# Side-chain edits in a minibinder against a Porphyromonas DUF4348 protein

The target is a DUF4348 domain-containing protein from Porphyromonas.

Target sequence: MRHFLFFGLFLSILFAACNKNNVEEFDLFMKQFNEDLSFQKSRVIFPLKYEGYDIETDSLMLQEIPEEEWEEVDLSWDPSYKTRETDAYDREIIERKDTTIVHFQGVNNGINLEAVFVCKEGKWFLLHLSDRSM

Starting binder sequence: MSFKEFQEKFKKENLEIVKETKEILEELKKKGKLKEKVEKNLKIIESFERFFKQPPYGQKYRAKKLKEFEEEVEEIEKEINS

In silico complex, binder last:
């Protein structure tokens, strides 16, 4: 019994160490992030760094959004968004070692939205949201 | 109703308010009274129009600010038409 316990614990520790590079698939994360609003909030790093135009001054401003001021977002995209009649936009995904950048670029419109996600302990989190849409 | 469908409906409803408010301001502009104030508010309503057309953060906050802006436009309208 004692050798089985040590062997079982050693196997569990060994499997955890072998899975240290096991990162959530970004596409699956994004699907859940966009479909489950409680999950979405749990995967935001607060205070959220937000860049956007101020309504009254029409000036680009950097803000830090606390958790209590969080508003839900929809960052979903499929190819039909590129060709829809209004507010069409394309999506670019830029993968780096510990970050993934999702950029939405308008098709014949001024949409320009960027979301920066960071990987922490194999999980994706929203770190920065930038809306420079014109 | 899904969240995506709610967002599109919310966007559409607020853009209709923006359109109506802009039409009020354009009619007030024709009257020539409080010209600088009316022209300032025509600039601000264009900022609202831009913000609601996009899938950005802060839609509820912007709707709240739009409601406050509508009240301001009503006060201008009263003053011009009094």

All structures and effects described here come from computation, not from experiment.

## Aromatic positions across the helices

Step 1 changes Y to F at position 61, in the binder's third helix. Predicted binding is essentially unchanged, and the starting design remains the baseline, the best design so far. Both residues hydrogen-bond to target E71 through their backbone, which leaves the tyrosine hydroxyl with no evident role.

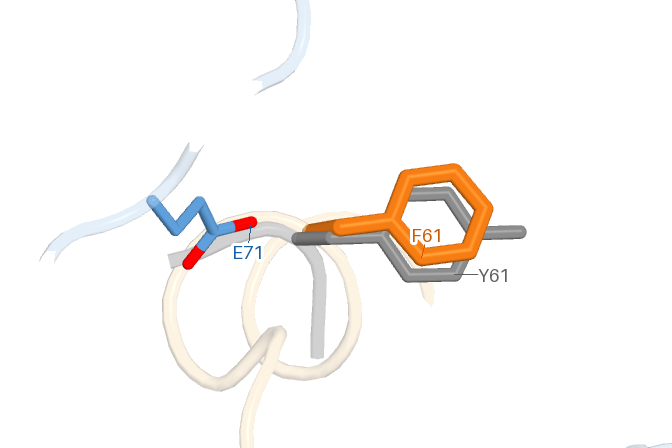
Y to F at binder position 61 beside target E71, with the old side chain gray, the new one orange and target residues blue. Only one of the repeated predictions is pictured each time, with dashes for its possible hydrogen bonds; some don't hold up in repeat predictions, and the text doesn't count them.

Step 2, F to W at position 51 in the second helix, is computed to be unfavorable and is discarded. F51 has no consistent contact with the target, and the W51 variant cannot be placed with confidence. The larger ring may fit poorly, but there are no reliable contacts to confirm this.

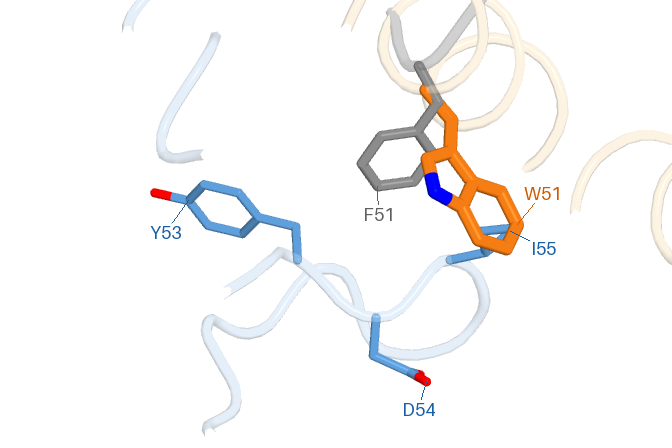
F to W at position 51, overlaid on the earlier pose near target Y53, D54 and I55.

Step 3 combines F to Y at position 3 with F to K at position 51. Predicted affinity decreases, and the baseline stands. F3, in the first helix, rests against target L37, E72, V73 and D74, whereas F51 makes no stable contact. The variant's binding mode is uncertain, and the loss cannot be assigned to either edit.

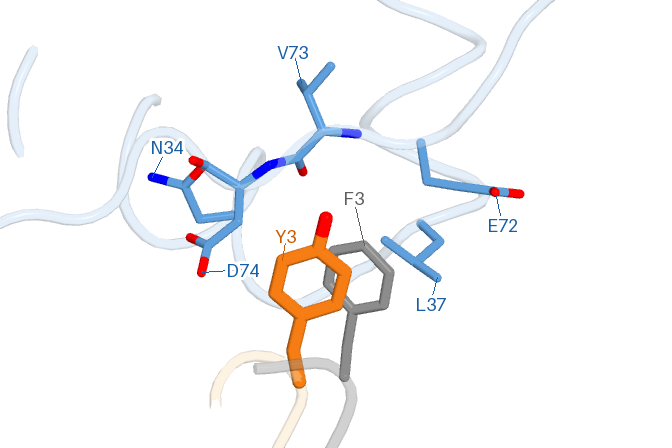
F to Y at position 3, overlaid on the earlier pose among target N34, L37, E72, V73 and D74.

## The acidic patches facing the first and second helices

In step 4, K to E at position 4 gives weaker predicted binding and is not kept. K4, in the first helix, hydrogen-bonds to target Y81, while the E4 variant has no dependable placement. Target D74 and D78 lie nearby, so repulsion of the new negative charge is a plausible cause.

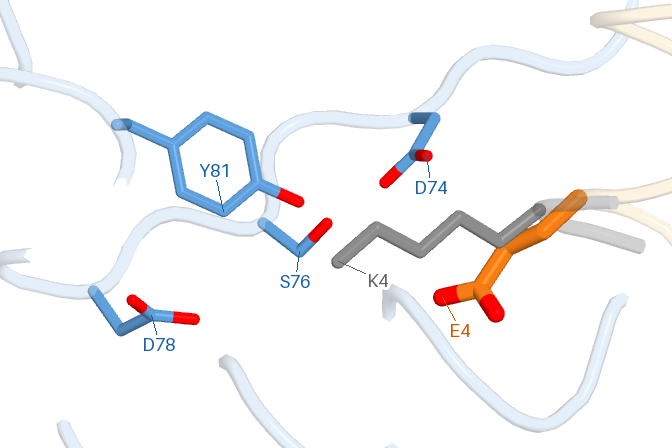
K to E at position 4, with target D74, S76, D78 and Y81.

Step 5 pairs K to R at position 4 with F to R at position 51. Predicted affinity increases, and both edits enter the baseline. R4 retains the hydrogen bond to target Y81 and also lies against that residue. R51 reaches target Y53 and I55 and hydrogen-bonds to the backbone of S133, although binder R50 loses contact with target M134. Arginine offers both a flat packing surface and hydrogen-bond donors, which may help at either site.

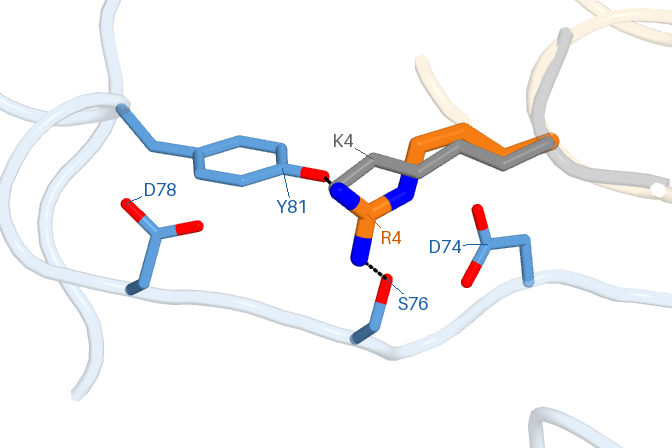
K to R at position 4, with target D74, S76, D78 and Y81.

Step 6 introduces S to R at position 47 and P to S at position 55. Predicted binding is much stronger, and this variant becomes the baseline. In the second helix, S47 hydrogen-bonds to the backbone of target I55. R47 keeps that bond, adds one to the E56 backbone, lies along I55 and D58, and forms a salt bridge with D58.

In the binder loop that follows, P55 only grazes target L113, whereas S55 hydrogen-bonds to target D131. Binder Y57 loses contact with target I65. Both edits supply a partner for an aspartate, and their contributions cannot be separated.

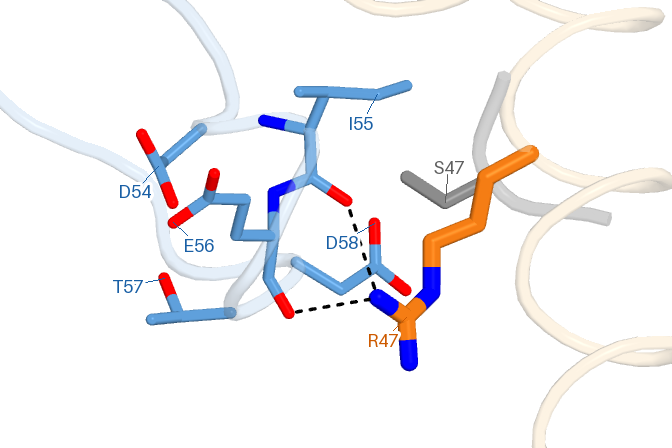
S to R at position 47, beside the target segment from D54 to D58.

Step 7 makes R to N at position 47 and Q to K at position 59. Predicted affinity decreases sharply, so neither is retained. The shorter, neutral N47 still touches target D58 and bonds to the I55 backbone, but loses the salt bridge and the bond to E56. K59, in the third helix, preserves the backbone hydrogen bond of Q59 to target E71. Binder R4 also shifts toward target D74 and S76. The lost arginine contacts offer an explanation, but position 59 may contribute too.

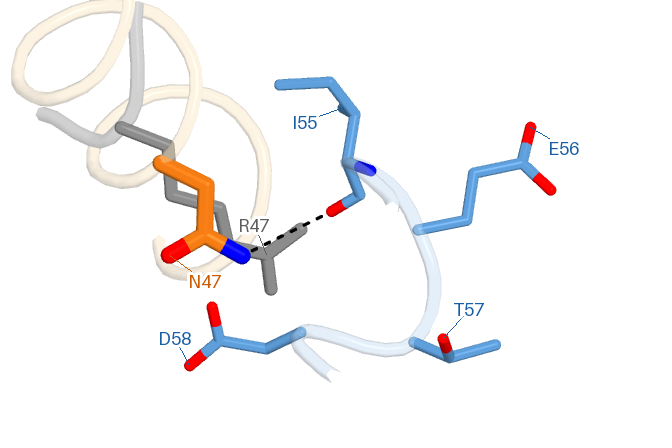
R to N at position 47, with target I55, E56, T57 and D58.

## The binder loop and its neighbors near target E71

Step 8, Q to S at position 59 alone, is computed to be strongly unfavorable and is dropped. The backbone bond to target E71 survives. Elsewhere, binder R51 loses contact with target I55, while binder R4 and Y57 gain target S76 and I65, respectively. These shifts do not readily explain so large a loss.

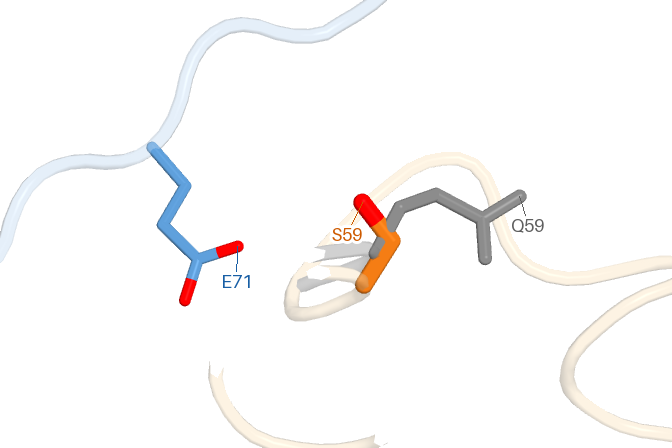
Q to S at position 59, next to target E71.

Step 9 changes R to S at position 51 and Y to F at position 57. Predicted binding is far weaker, and the baseline is kept. S51 makes none of the arginine's contacts with target Y53, I55 and S133. In the loop, Y57 nestles among target Y50, W70, E71, V73 and L129 and hydrogen-bonds to the E71 backbone. F57 lacks the hydroxyl and loses that bond, trading W70 and E71 for L75 and D131. Either edit could account for the result.

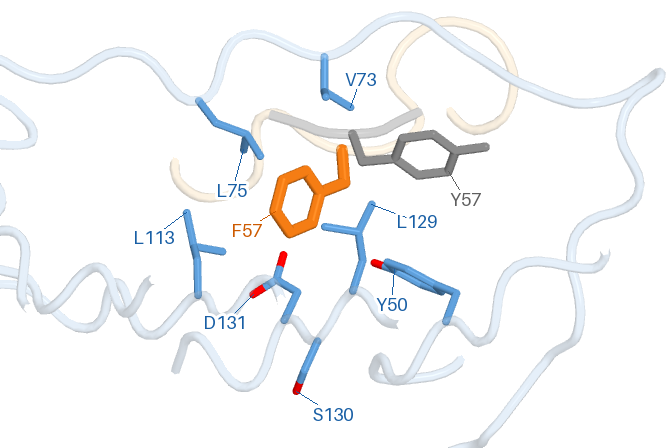
Y to F at position 57, with target Y50, V73, L75, L129 and D131.

With G to D at loop position 58 in step 10, predicted affinity decreases steeply, and the edit is rejected. G58 makes only marginal contact with target E71, and the aspartate brings a like charge close to it. Repulsion is a likely factor, and the loop may also need the backbone freedom of glycine.

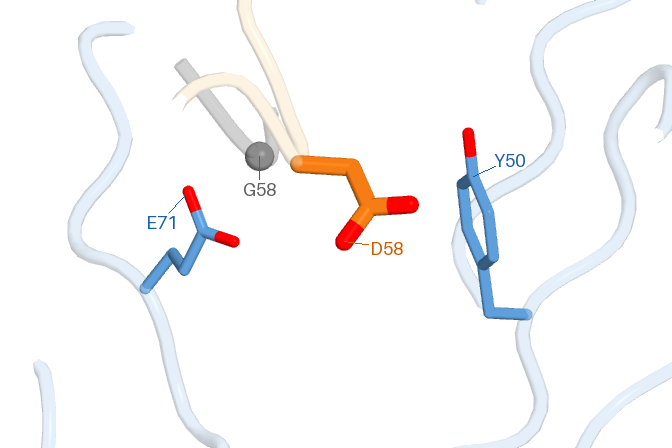
G to D at position 58, near target Y50 and E71.

Step 11 combines R to V at position 4 with G to A at position 58. The pair is computed to be highly unfavorable and is not adopted. In the baseline, R4 forms a salt bridge with target D78 besides engaging Y81, whereas the short, nonpolar V4 merely brushes D74. A58, like glycine, hardly meets target E71. Binder F3 and R51 lose their hold on target D74 and I55, respectively. Removing the arginine is the more visible change, but strain in the loop cannot be excluded.

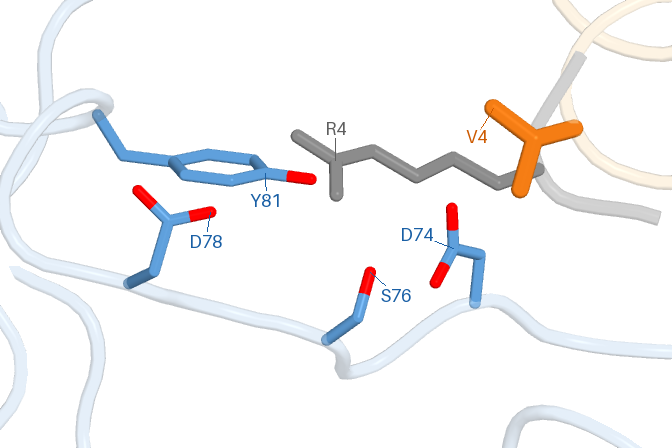
R to V at position 4, with target D74, S76, D78 and Y81.

## The first helix and the end of the second

Step 12 changes F to R at position 6, in the first helix. Predicted binding is stronger, and R6 joins the baseline. F6 has no persistent target contact, and R6 only skims target L37, so direct contacts do not explain the gain. Added positive charge may suit this acidic surface.

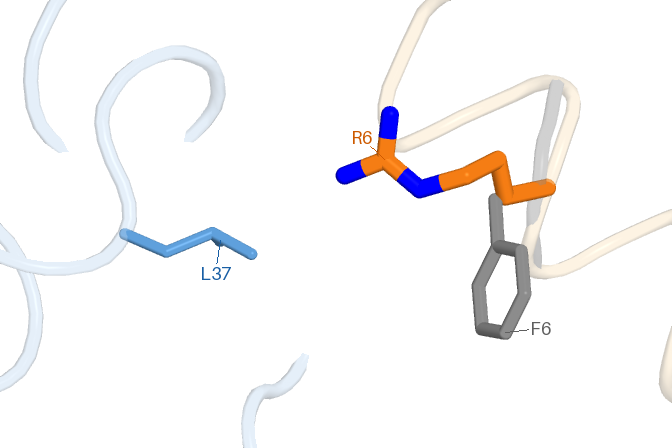
F to R at position 6, near target L37.

In step 13, E to P at position 8 and K to M at position 53 together decrease predicted affinity substantially, and both are discarded. Neither E8 nor P8 holds a contact here, and M53, like K53 in the second helix, is only just within reach of target D87. However, binder R4 loses its salt bridge to target D78 and its packing against Y81, and binder Q54 leaves target I111. Proline may distort the first helix, though its effect is not isolated.

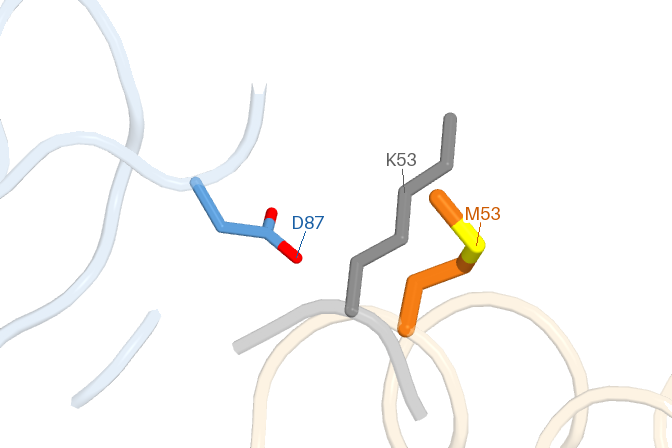
K to M at position 53, near target D87.

Step 14, Q to V at position 54, is computed to be about neutral, leaving the baseline as it is. At this end of the second helix, both side chains lie against target I111 and S133, and binder R50 regains target M134. The site appears to need no amide group.

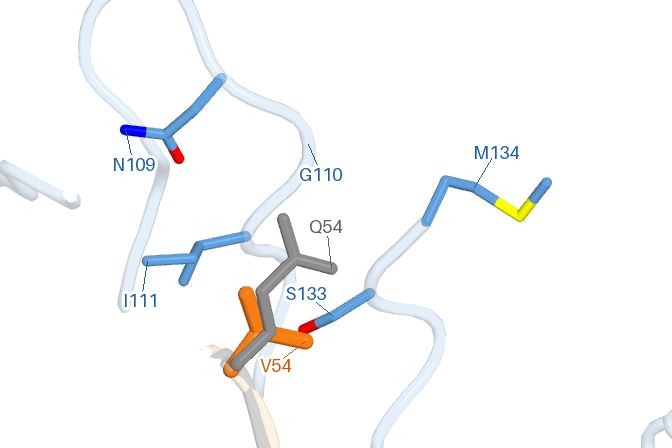
Q to V at position 54, with target N109, G110, I111, S133 and M134.

Step 15 changes K to S at position 53. Predicted affinity increases, and the edit is carried forward. Both residues have only slight contact with target D87, and the differences arise elsewhere. Binder F3 gains target N34, E35 and D36, binder F3 and P56 leave target V73, and binder K60 loses its salt bridge to target E72. The benefit may come from a small repositioning of the binder.

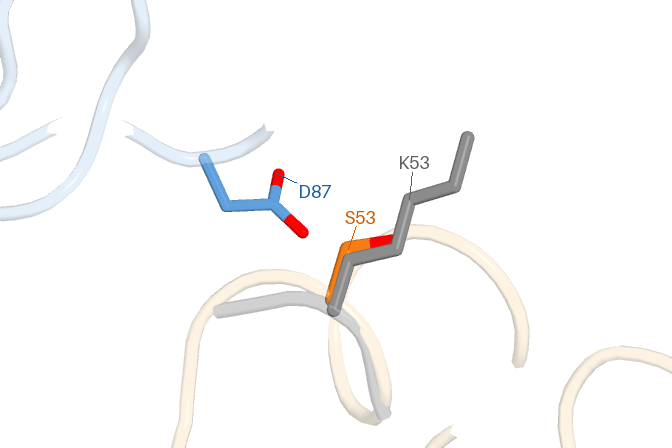
K to S at position 53, near target D87.

For E to V at position 8 in step 16, predicted binding is weaker, so the glutamate stays. In the current baseline, E8 forms a salt bridge with target R84, which valine cannot replace. The contact shifts of step 15 are also reversed. Loss of the charge pair is a reasonable explanation, possibly compounded by valine's low helix propensity.

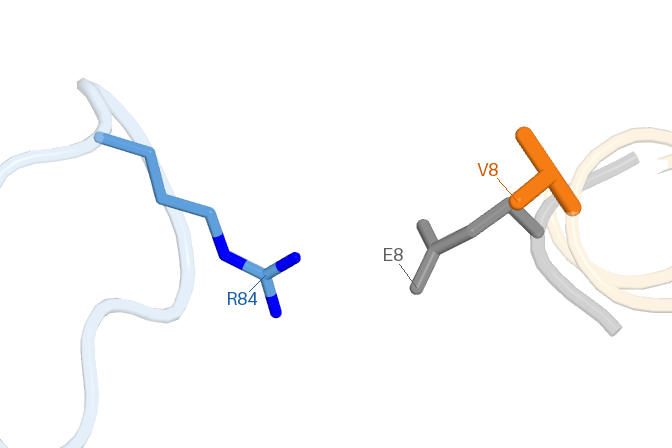
E to V at position 8, beside target R84.

Step 17 pairs F to N at position 3 with R to H at position 6. Predicted affinity stays about level, and the baseline is retained. F3 spreads over target N34 through L37, E72 and D74, while N3 keeps L37 and hydrogen-bonds to the backbones of N34 and V73. R6 now has a salt bridge to target E72 that H6 lacks, but binder K60 takes up that partner. The bridge from binder E8 to target R84 is also lost. New polar contacts may offset these losses.

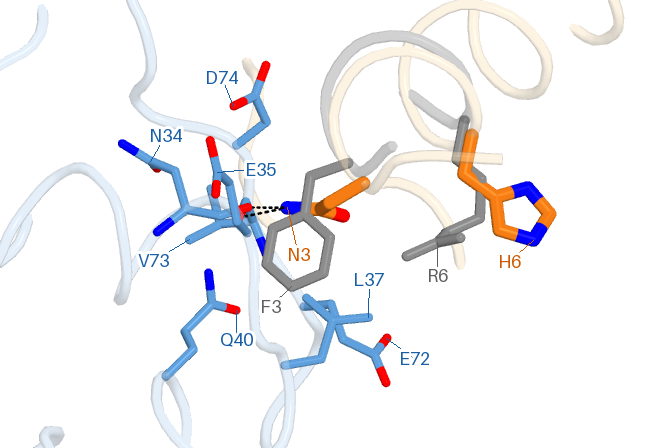
F to N at position 3 and R to H at position 6, with target N34, L37, E72, V73 and D74.

Step 18, Q to R at position 7 in the first helix, leaves predicted binding much the same and is not carried forward. Both residues lie against target D74 and hydrogen-bond to its backbone. R7 adds a salt bridge to D74 and a hydrogen bond to target Y89, but the cost of desolvating and ordering the arginine may cancel their benefit.

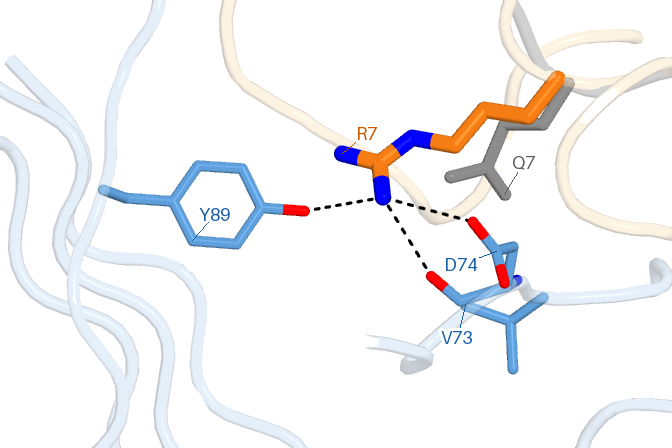
Q to R at position 7, with target V73, D74 and Y89.

## The binder loop near target D131

Step 19, S to I at position 55, is computed to be unfavorable, and serine is kept. The isoleucine exchanges the hydrogen bond to target D131 for packing against target Y89, F104, I111 and L113, while binder P56 loses L113. Satisfying the aspartate appears to be worth more than the added hydrophobic contact.

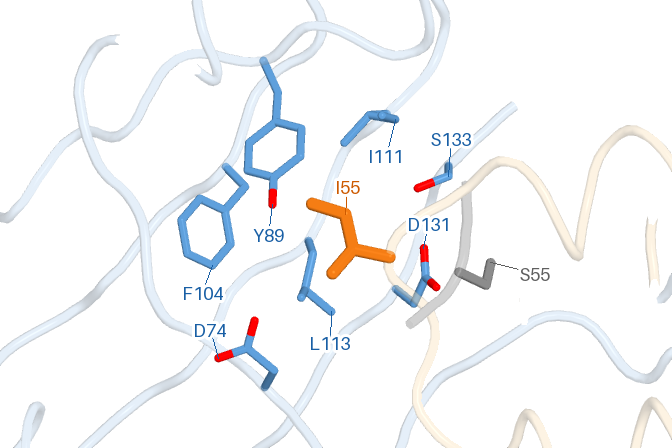
S to I at position 55, with target Y89, F104, I111, L113 and D131.

## The complete interface

The best design is that of step 15, with R4, R6, R47, R51, S53 and S55 replacing the starting residues. Its interface is modelled with confidence, and its predicted binding is far stronger than that of the starting design.

Final binder sequence: MSFRERQEKFKKENLEIVKETKEILEELKKKGKLKEKVEKNLKIIERFERRFSQSPYGQKYRAKKLKEFEEEVEEIEKEINS

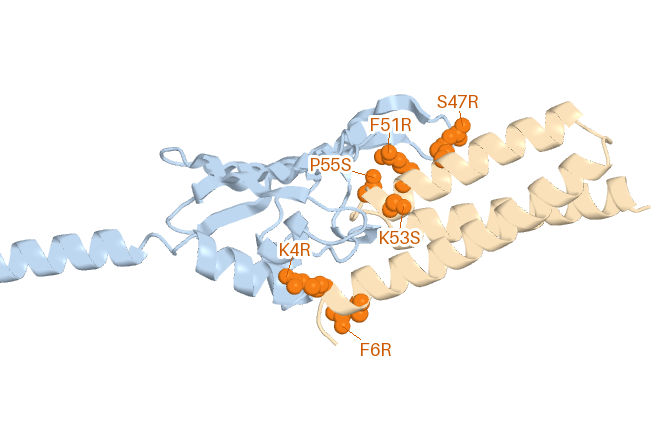
The final complex, with the target pale blue, the binder pale orange and side chains that differ from the start as orange spheres.

The predictions favor long, positive side chains facing the target's acidic loops: binder R4 at target D78 and Y81, R6 at E72, and R47 at I55, E56 and D58. They also favor binder R51 reaching target Y53, I55 and S133, and an acidic residue at position 8 opposite target R84. In the binder loop, they favor a small hydrogen-bond donor at 55 for target D131, tyrosine at 57 among target Y50, W70, V73 and L129, and glycine at 58. Support for positions 47, 51 and 57, and for arginine over lysine at 4, comes only from paired edits.

Serine at binder position 53 and glutamine at 59 are preferred for less clear reasons, while positions 7, 54 and 61 tolerate the substitutions tried. The predictions argue against negative charge at 4 or 58, tryptophan at 51, isoleucine at 55, valine at 8 and, less certainly, proline within the first helix.